# Designing a helical minibinder against a DUF2508 protein

The site on this target, a DUF2508 domain-containing protein from Bacillaceae, mixes leucines, isoleucines and aromatic rings with charged and polar side chains. A binder has to cover the nonpolar patches without stranding a charge or hydrogen-bonding group away from water. The structures and binding effects described here are all computed, not measured, and may be mistaken.

Target sequence: MVEILDEFDEFLERRKQKKELERSIKDDLEADEKFYKKYLERCNHIESLSEEHIKLKDVLEDCFDGKANKALRQRLEKNILLLKGIERSYVILRESIRVRGGWW

Starting binder: NKLSLATKEEFKRVNKTFDDLLSNIDGLLADLESAVEESSSGKDKKAGKESIAKIESIKKEVEEKHSEIKELQSTLEEMSN

The two are predicted to dock like this:
Amino acid sequence: MVEILDEFDEFLERRKQKKELERSIKDDLEADEKFYKKYLERCNHIESLSEEHIKLKDVLEDCFDGKANKALRQRLEKNILLLKGIERSYVILRESIRVRGGWW
Amino acid sequence: NKLSLATKEEFKRVNKTFDDLLSNIDGLLADLESAVEESSSGKDKKAGKESIAKIESIKKEVEEKHSEIKELQSTLEEMSN
């Protein structure tokens, strides 16, 4: 009798622990999804910034000469490289998530 | 877990690149403002009104995206702690 009651109490505790683990896993996945969506939202702004940098480069070729133009071109080129690096990081991360998870 | 250590390191590296980008955009906007001011006050500059207007439009769009990225970066940093 006592052994049966101990086994039943242990069964209920394991069932409770399983439900808690399942809830914790679900919460982790939901947090990851929110993070991923925000991470990708920056991607759209990065694309827009890249477009504006290219537009600016084209306009500046005609507008200014000398030291001011050189400094602006150097900043533009550095920013364009940083933007491309960020874009490649998004592709790598997205591919890593796709291969590992397969959820999307 | 998608926020494993390797993912956290990649996120930190990307955020540092964003910090560098946002700082360089601040510099770009300041340099643009100086160049436009010199052109507007100097008679020996050849920038036309149409080109200056295009530059101001581009500045506005860059400023908007810069601000939106800063907010998103703060949100992502908070979510990762």

The 81-residue binder lays two helices across the largely helical site. Each candidate is made from the current lead, initially this starting design, and compared with it.

## 1. N15Q + L32R

The N15Q + L32R change is predicted to hurt badly. In helix 1, binder N15 hydrogen-bonds to target R42, a bond glutamine does not keep. Binder L32 sits against target L56 and L72, whereas arginine meets L60 and F64 in a repositioned complex. A charge among these nonpolar residues is probably costly, though either mutation could contribute. Both are dropped.

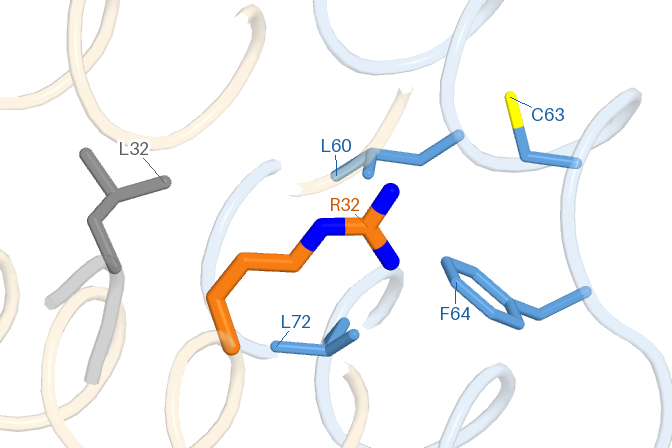
L32R near target L60, F64 and L72, with the old binder overlaid on the new pose, the old side chain gray, the new one orange and target residues blue. Each close-up shows one of several predicted models, with close polar atoms joined by dashes; the text follows the consensus of the predictions, so the two can differ.

## 2. G27A + L76M

Variant G27A + L76M behaves in the model as a binder equivalent to the current lead. Alanine in helix 1 rests against target R75, which glycine only grazes. In helix 2, methionine covers target F35, K38, Y39 and R42 just as leucine does, as suits a similarly sized nonpolar residue. Neither is kept.

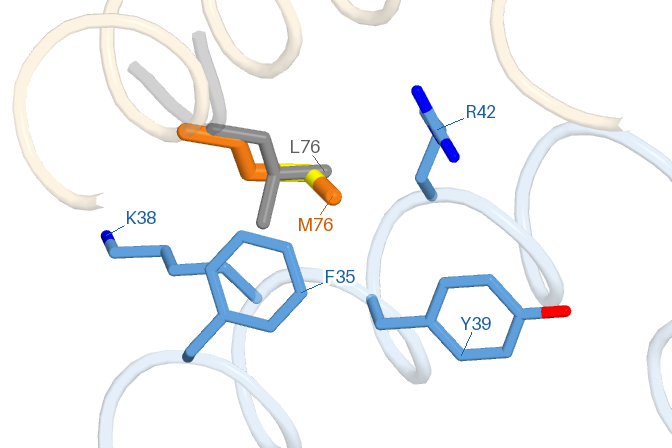
L76M beside target F35, K38, Y39 and R42.

## 3. S39Y + A47Y

Predicted binding by the S39Y + A47Y variant resembles that of the current lead. Binder S39, in the connecting loop, and A47, in helix 2, both touch target F64. Neither tyrosine does, although binder Y47 retains target C63. The larger rings appear to find no useful extra surface, and the lead stands.

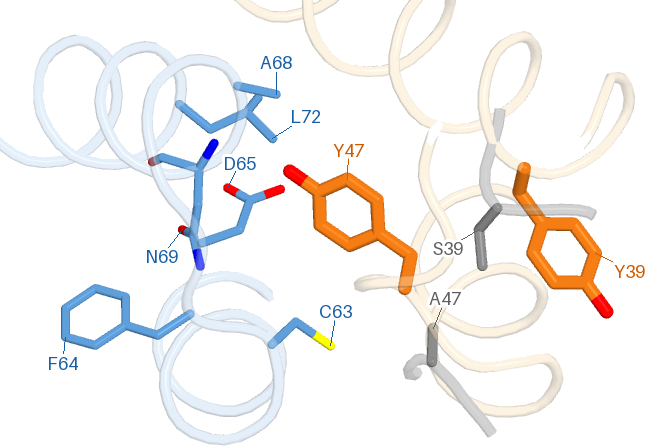
S39Y and A47Y around target C63, F64, A68 and L72.

## 4. F18L + K65D

The F18L + K65D change seems to hurt predicted binding. Binder F18 in helix 1 spans target R42, I46 and I86, but leucine reaches only I86. In helix 2, K65 lies along target H45, S48 and L49. As the binder moves, aspartate hydrogen-bonds to target H53 but also approaches the negatively charged E52. Lost coverage or repulsion could explain the decline, and both mutations are discarded.

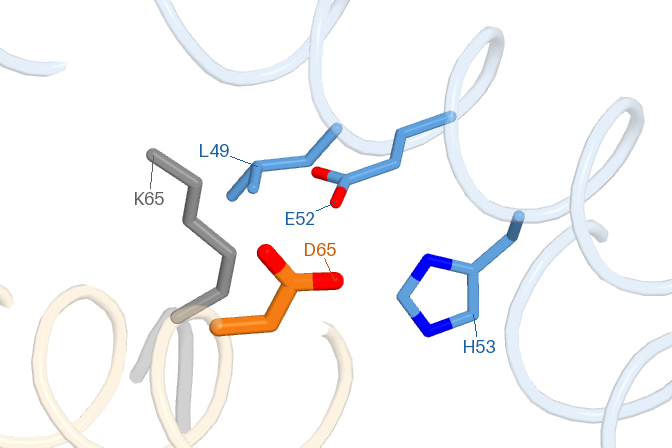
K65D near target L49, E52 and H53, with the old binder overlaid on the new pose.

## 5. K2H + L76M

Variant K2H + L76M is modelled as a match for the current lead. Histidine gives up the contact between the binder's N-terminal K2 and target D32, suggesting that this loop interaction matters little. Methionine again preserves the leucine's contacts. The lead is unchanged.

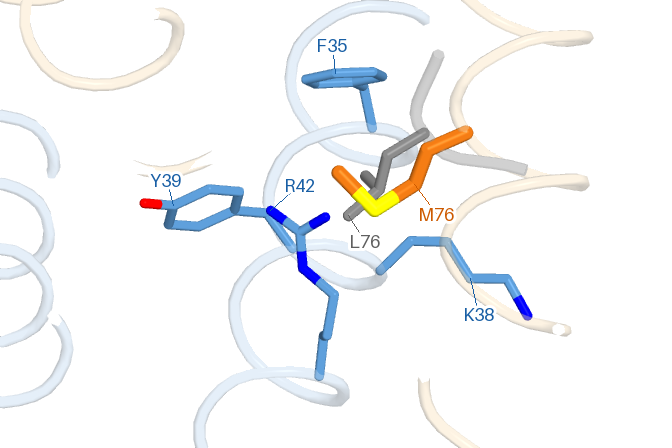
L76M with target F35, K38, Y39 and R42.

## 6. S39M + K65L

Computed binding by the S39M + K65L variant is comparable to the current lead's. Methionine keeps the binder loop against target F64. The binder settles differently, with leucine meeting target E52, H53 and L56 in place of lysine's H45, S48 and L49. The new arrangement offers no net advantage and is set aside.

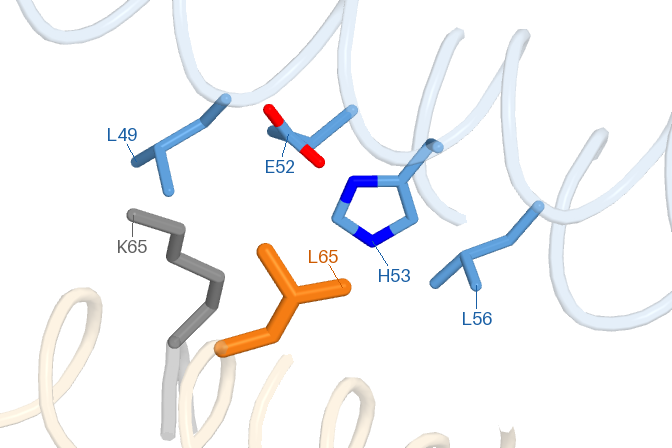
K65L near target E52, H53 and L56, with the old binder overlaid on the new pose.

## 7. V14G + T75E

The V14G + T75E change is predicted to help. Binder V14 in helix 1 brushes target Y39, R42 and S89, and glycine only S89. In helix 2, T75 lies against target K38, while glutamate just reaches Y36. The binder reseats: its E10 gains target I92 and its D20 gains L82, while its N15 and F18 leave R42.

Removing the valine may permit a better overall fit. However, similar rearrangements accompany candidates 1, 4 and 6, so these contacts do not explain the gain by themselves. Both mutations enter the current lead, and later comparisons start from its new pose.

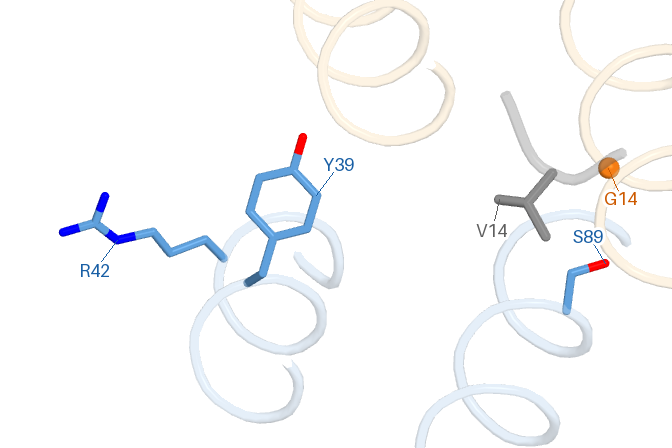
V14G beside target Y39, R42 and S89.

## 8. D44L + K54H

Variant D44L + K54H behaves in the model as a severely compromised binder. Near the start of helix 2, binder D44 touches target C63 and F64 and hydrogen-bonds to the F64 backbone. A leucine side chain cannot form that bond and retains only C63; binder S39 also loses F64. Histidine keeps K54's contacts with target E52 and L56 and adds a hydrogen bond to E52. The loosened hold on the target loop is the likelier cause, though it is not tested alone. Both are rejected.

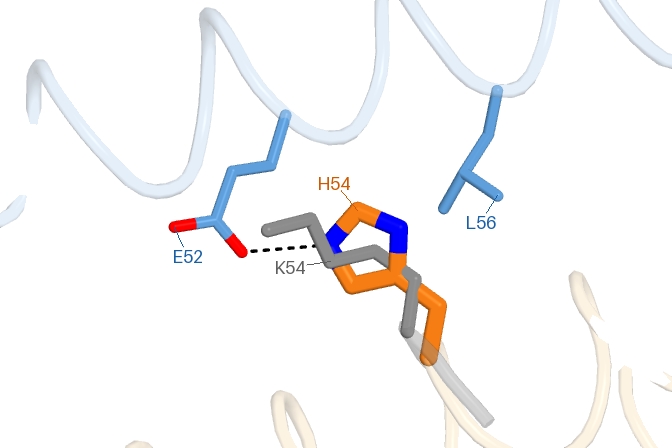
K54H beside target E52 and L56.

## 9. E61I + L72V

Predicted binding by the E61I + L72V variant is level with the current lead's. In helix 2, isoleucine keeps glutamate's contact with target L49 and removes a negative charge near target E52. Valine retains target Y36 and exchanges L40 for Y39. Any relief of repulsion brings no net gain, so neither is adopted.

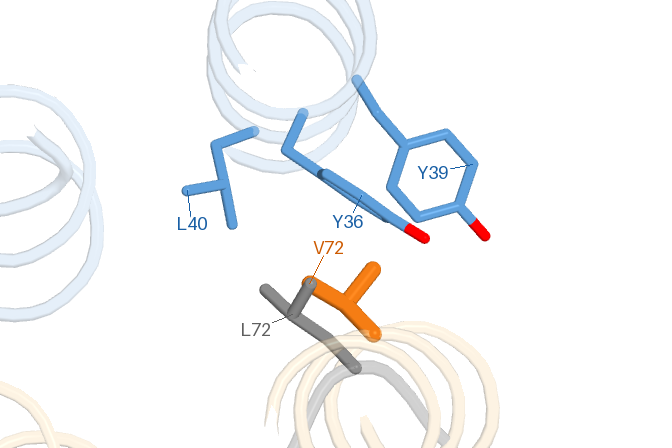
L72V among target Y36, Y39 and L40.

## 10. E68A + L76F

The E68A + L76F change seems to do nothing to predicted binding. Binder E68 in helix 2 leans on target Y39, while alanine hydrogen-bonds to it through the backbone. Binder L76 has no persistent partner in this pose, and phenylalanine only skims target R100. Neither original side chain looks essential, and the lead stays.

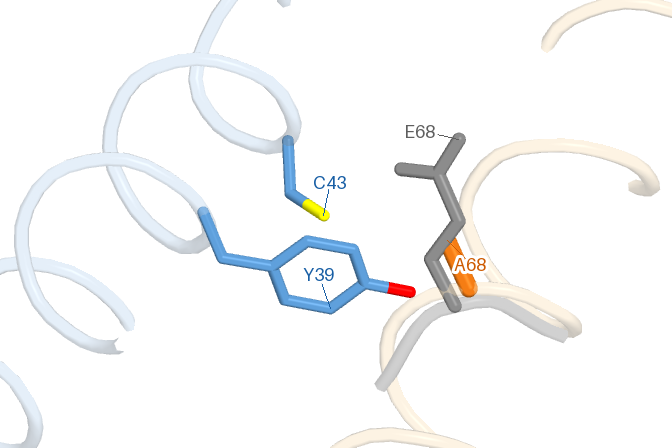
E68A near target Y39 and C43.

## 11. V36I + E38S

Variant V36I + E38S is computed to bind about as well as the current lead. At the end of helix 1, either branched nonpolar residue at 36 meets target F64, although binder L32 loses target L60 in the variant. Position 38 stays clear of the target as glutamate or serine. Neither mutation is retained.

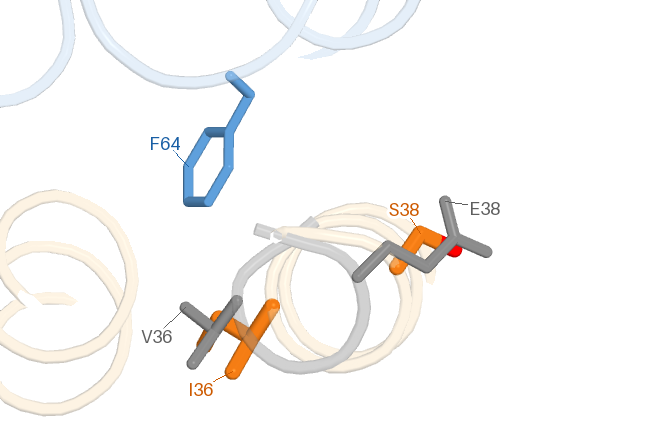
V36I and E38S near target F64.

## 12. G27L + L72Y

Modelled binding by the G27L + L72Y variant resembles that of the current lead. Leucine at 27 makes fuller contact with target R75, as alanine does in candidate 2. Tyrosine at 72 leaves target Y36 and L40 and only grazes I97. These changes may offset each other or simply be peripheral. The lead holds.

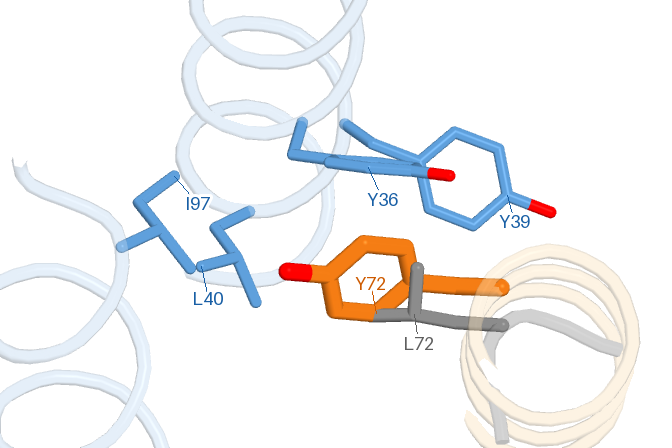
L72Y with target Y36, Y39, L40 and I97.

## 13. K65Y + L76H

The K65Y + L76H change is predicted to make little difference. Binder K65 now touches target C43 and hydrogen-bonds to H45. Tyrosine preserves that bond and lies against R42 and I46, but elsewhere binder E10 loses target S89 and L93, possibly cancelling any benefit. Position 76 remains unengaged as histidine. Neither carries forward.

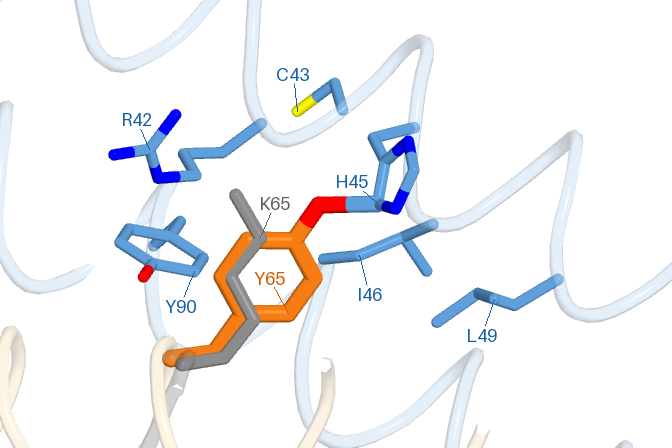
K65Y among target R42, C43, H45, I46 and Y90.

## 14. D20F + L76V

Variant D20F + L76V behaves computationally like the current lead. Binder D20 in helix 1 already touches target L82, and phenylalanine finds no further partner despite its better chemical match. Valine at 76 makes only a glancing contact with target I97. Both are left behind.

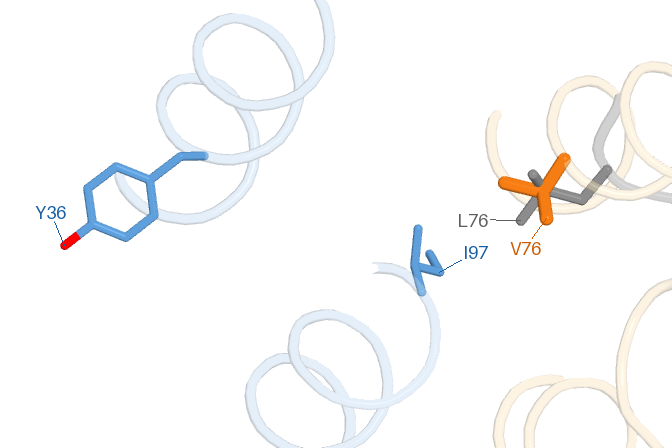
L76V near target Y36 and I97.

## 15. T17N + E75I

Predicted binding by the T17N + E75I variant is close to the current lead's. Binder T17 in helix 1 touches target L82 and I86, while the more polar asparagine keeps only I86. Isoleucine loses E75's faint contact with target Y36. This suggests that the glutamate is not needed to sustain candidate 7's gain. The lead is retained.

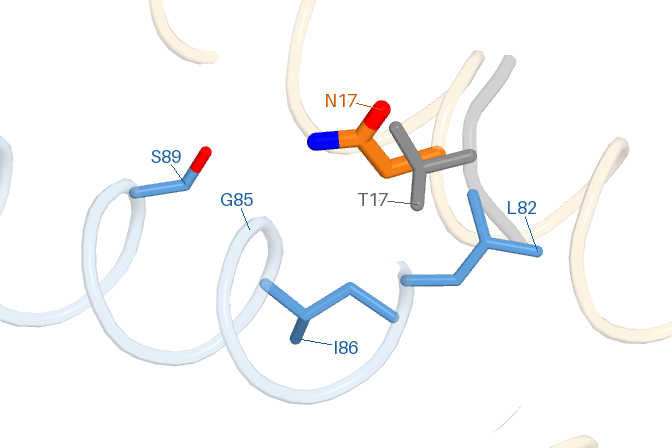
T17N beside target L82, G85, I86 and S89.

## 16. I58P + L76M

The I58P + L76M change seems to weaken predicted binding. In the middle of helix 2, binder I58 covers target L49, E52 and H53. Proline reaches only L49 and lacks the backbone NH that a helix needs. Methionine merely brushes target Y36. Since other candidates tolerate mutations at 76, proline is the probable cause. Neither is kept.

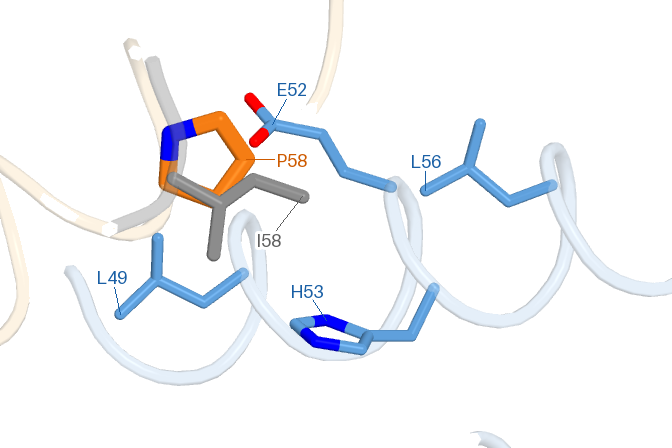
I58P facing target L49, E52, H53 and L56.

## 17. T7V + K65N

Variant T7V + K65N behaves in the model as an improved binder. Binder T7 in helix 1 grazes target L93 and S96, and valine has no lasting contact. Asparagine keeps K65's hydrogen bond to target H45, adds bonds to Y90 and the R42 backbone, and lies against I46. Further along helix 2, binder L72 gains target K38 and binder M79 gains F35.

A compact amide that both donates and accepts hydrogen bonds plausibly suits this spot better than lysine or tyrosine, although T7V may contribute. Both mutations join the current lead.

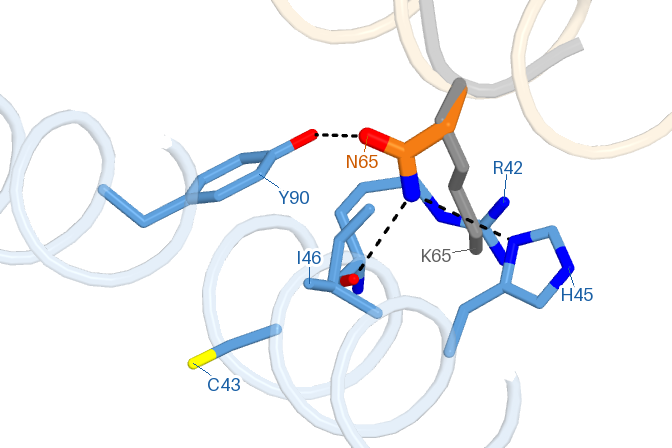
K65N among target R42, C43, H45, I46 and Y90.

## 18. L28K + I69V

Predicted binding by the L28K + I69V variant falls far below the current lead's. In the lead, binder L28 in helix 1 sits against target R75 and L76, and binder I69 in helix 2 against target Y90. The variant yields no reliable bound arrangement, so its contacts are unknown. Lysine would bring a positive charge beside an arginine and a leucine, and valine would shorten the reach to Y90. Either could matter, and both are dropped.

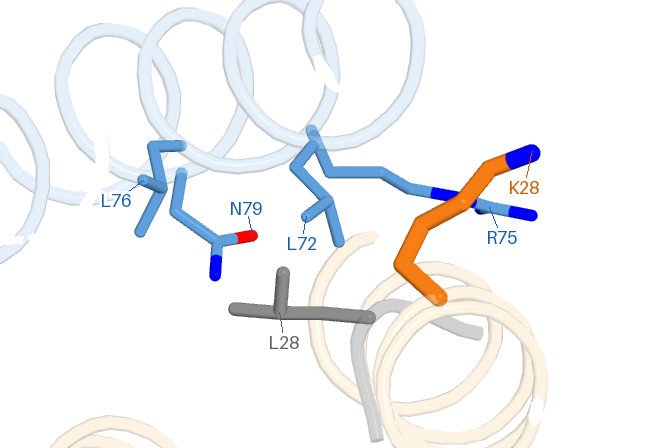
L28K near target L72, R75, L76 and N79, with the variant overlaid on the earlier design's pose.

## The resulting design

The best design is candidate 17, carrying T7V + V14G + K65N + T75E. It is predicted to bind far better than the start, with a confidently modelled interface.

Final binder: NKLSLAVKEEFKRGNKTFDDLLSNIDGLLADLESAVEESSSGKDKKAGKESIAKIESIKKEVEENHSEIKELQSELEEMSN

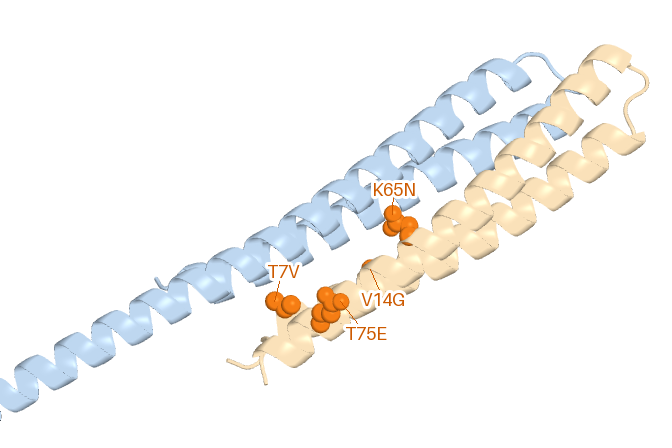
The whole final complex, with the target pale blue, the binder pale orange and side chains that differ from the start as orange spheres.

## What this target wants

The predictions favor a nonpolar core, with the caveat that every mutation is tested in a pair. Binder L21 covers target L82 and L83, F18 meets I86, L28 meets L76, and L32 meets L60, F64 and L72. On helix 2, binder I58 covers target L49 and I69 meets Y90.

Around this core they favor well-placed polar groups: binder D44 bonding to the target F64 backbone, and N65 bonding to target H45, Y90 and the R42 backbone. The final model also pairs binder N24 with target R75 and N79, and binder D31 with R75, though neither position is varied. Glycine at binder 14 accompanies the preferred pose.

The changes to avoid, on these predictions, are positive charges at binder 28 or 32, proline at 58, and loss of the hydrogen-bonding side chain at 44. Shrinking binder F18 or placing aspartate at 65 also warrants caution. Extra bulk at binder 20, 27, 39, 47 or 76 is tolerated but brings no predicted gain.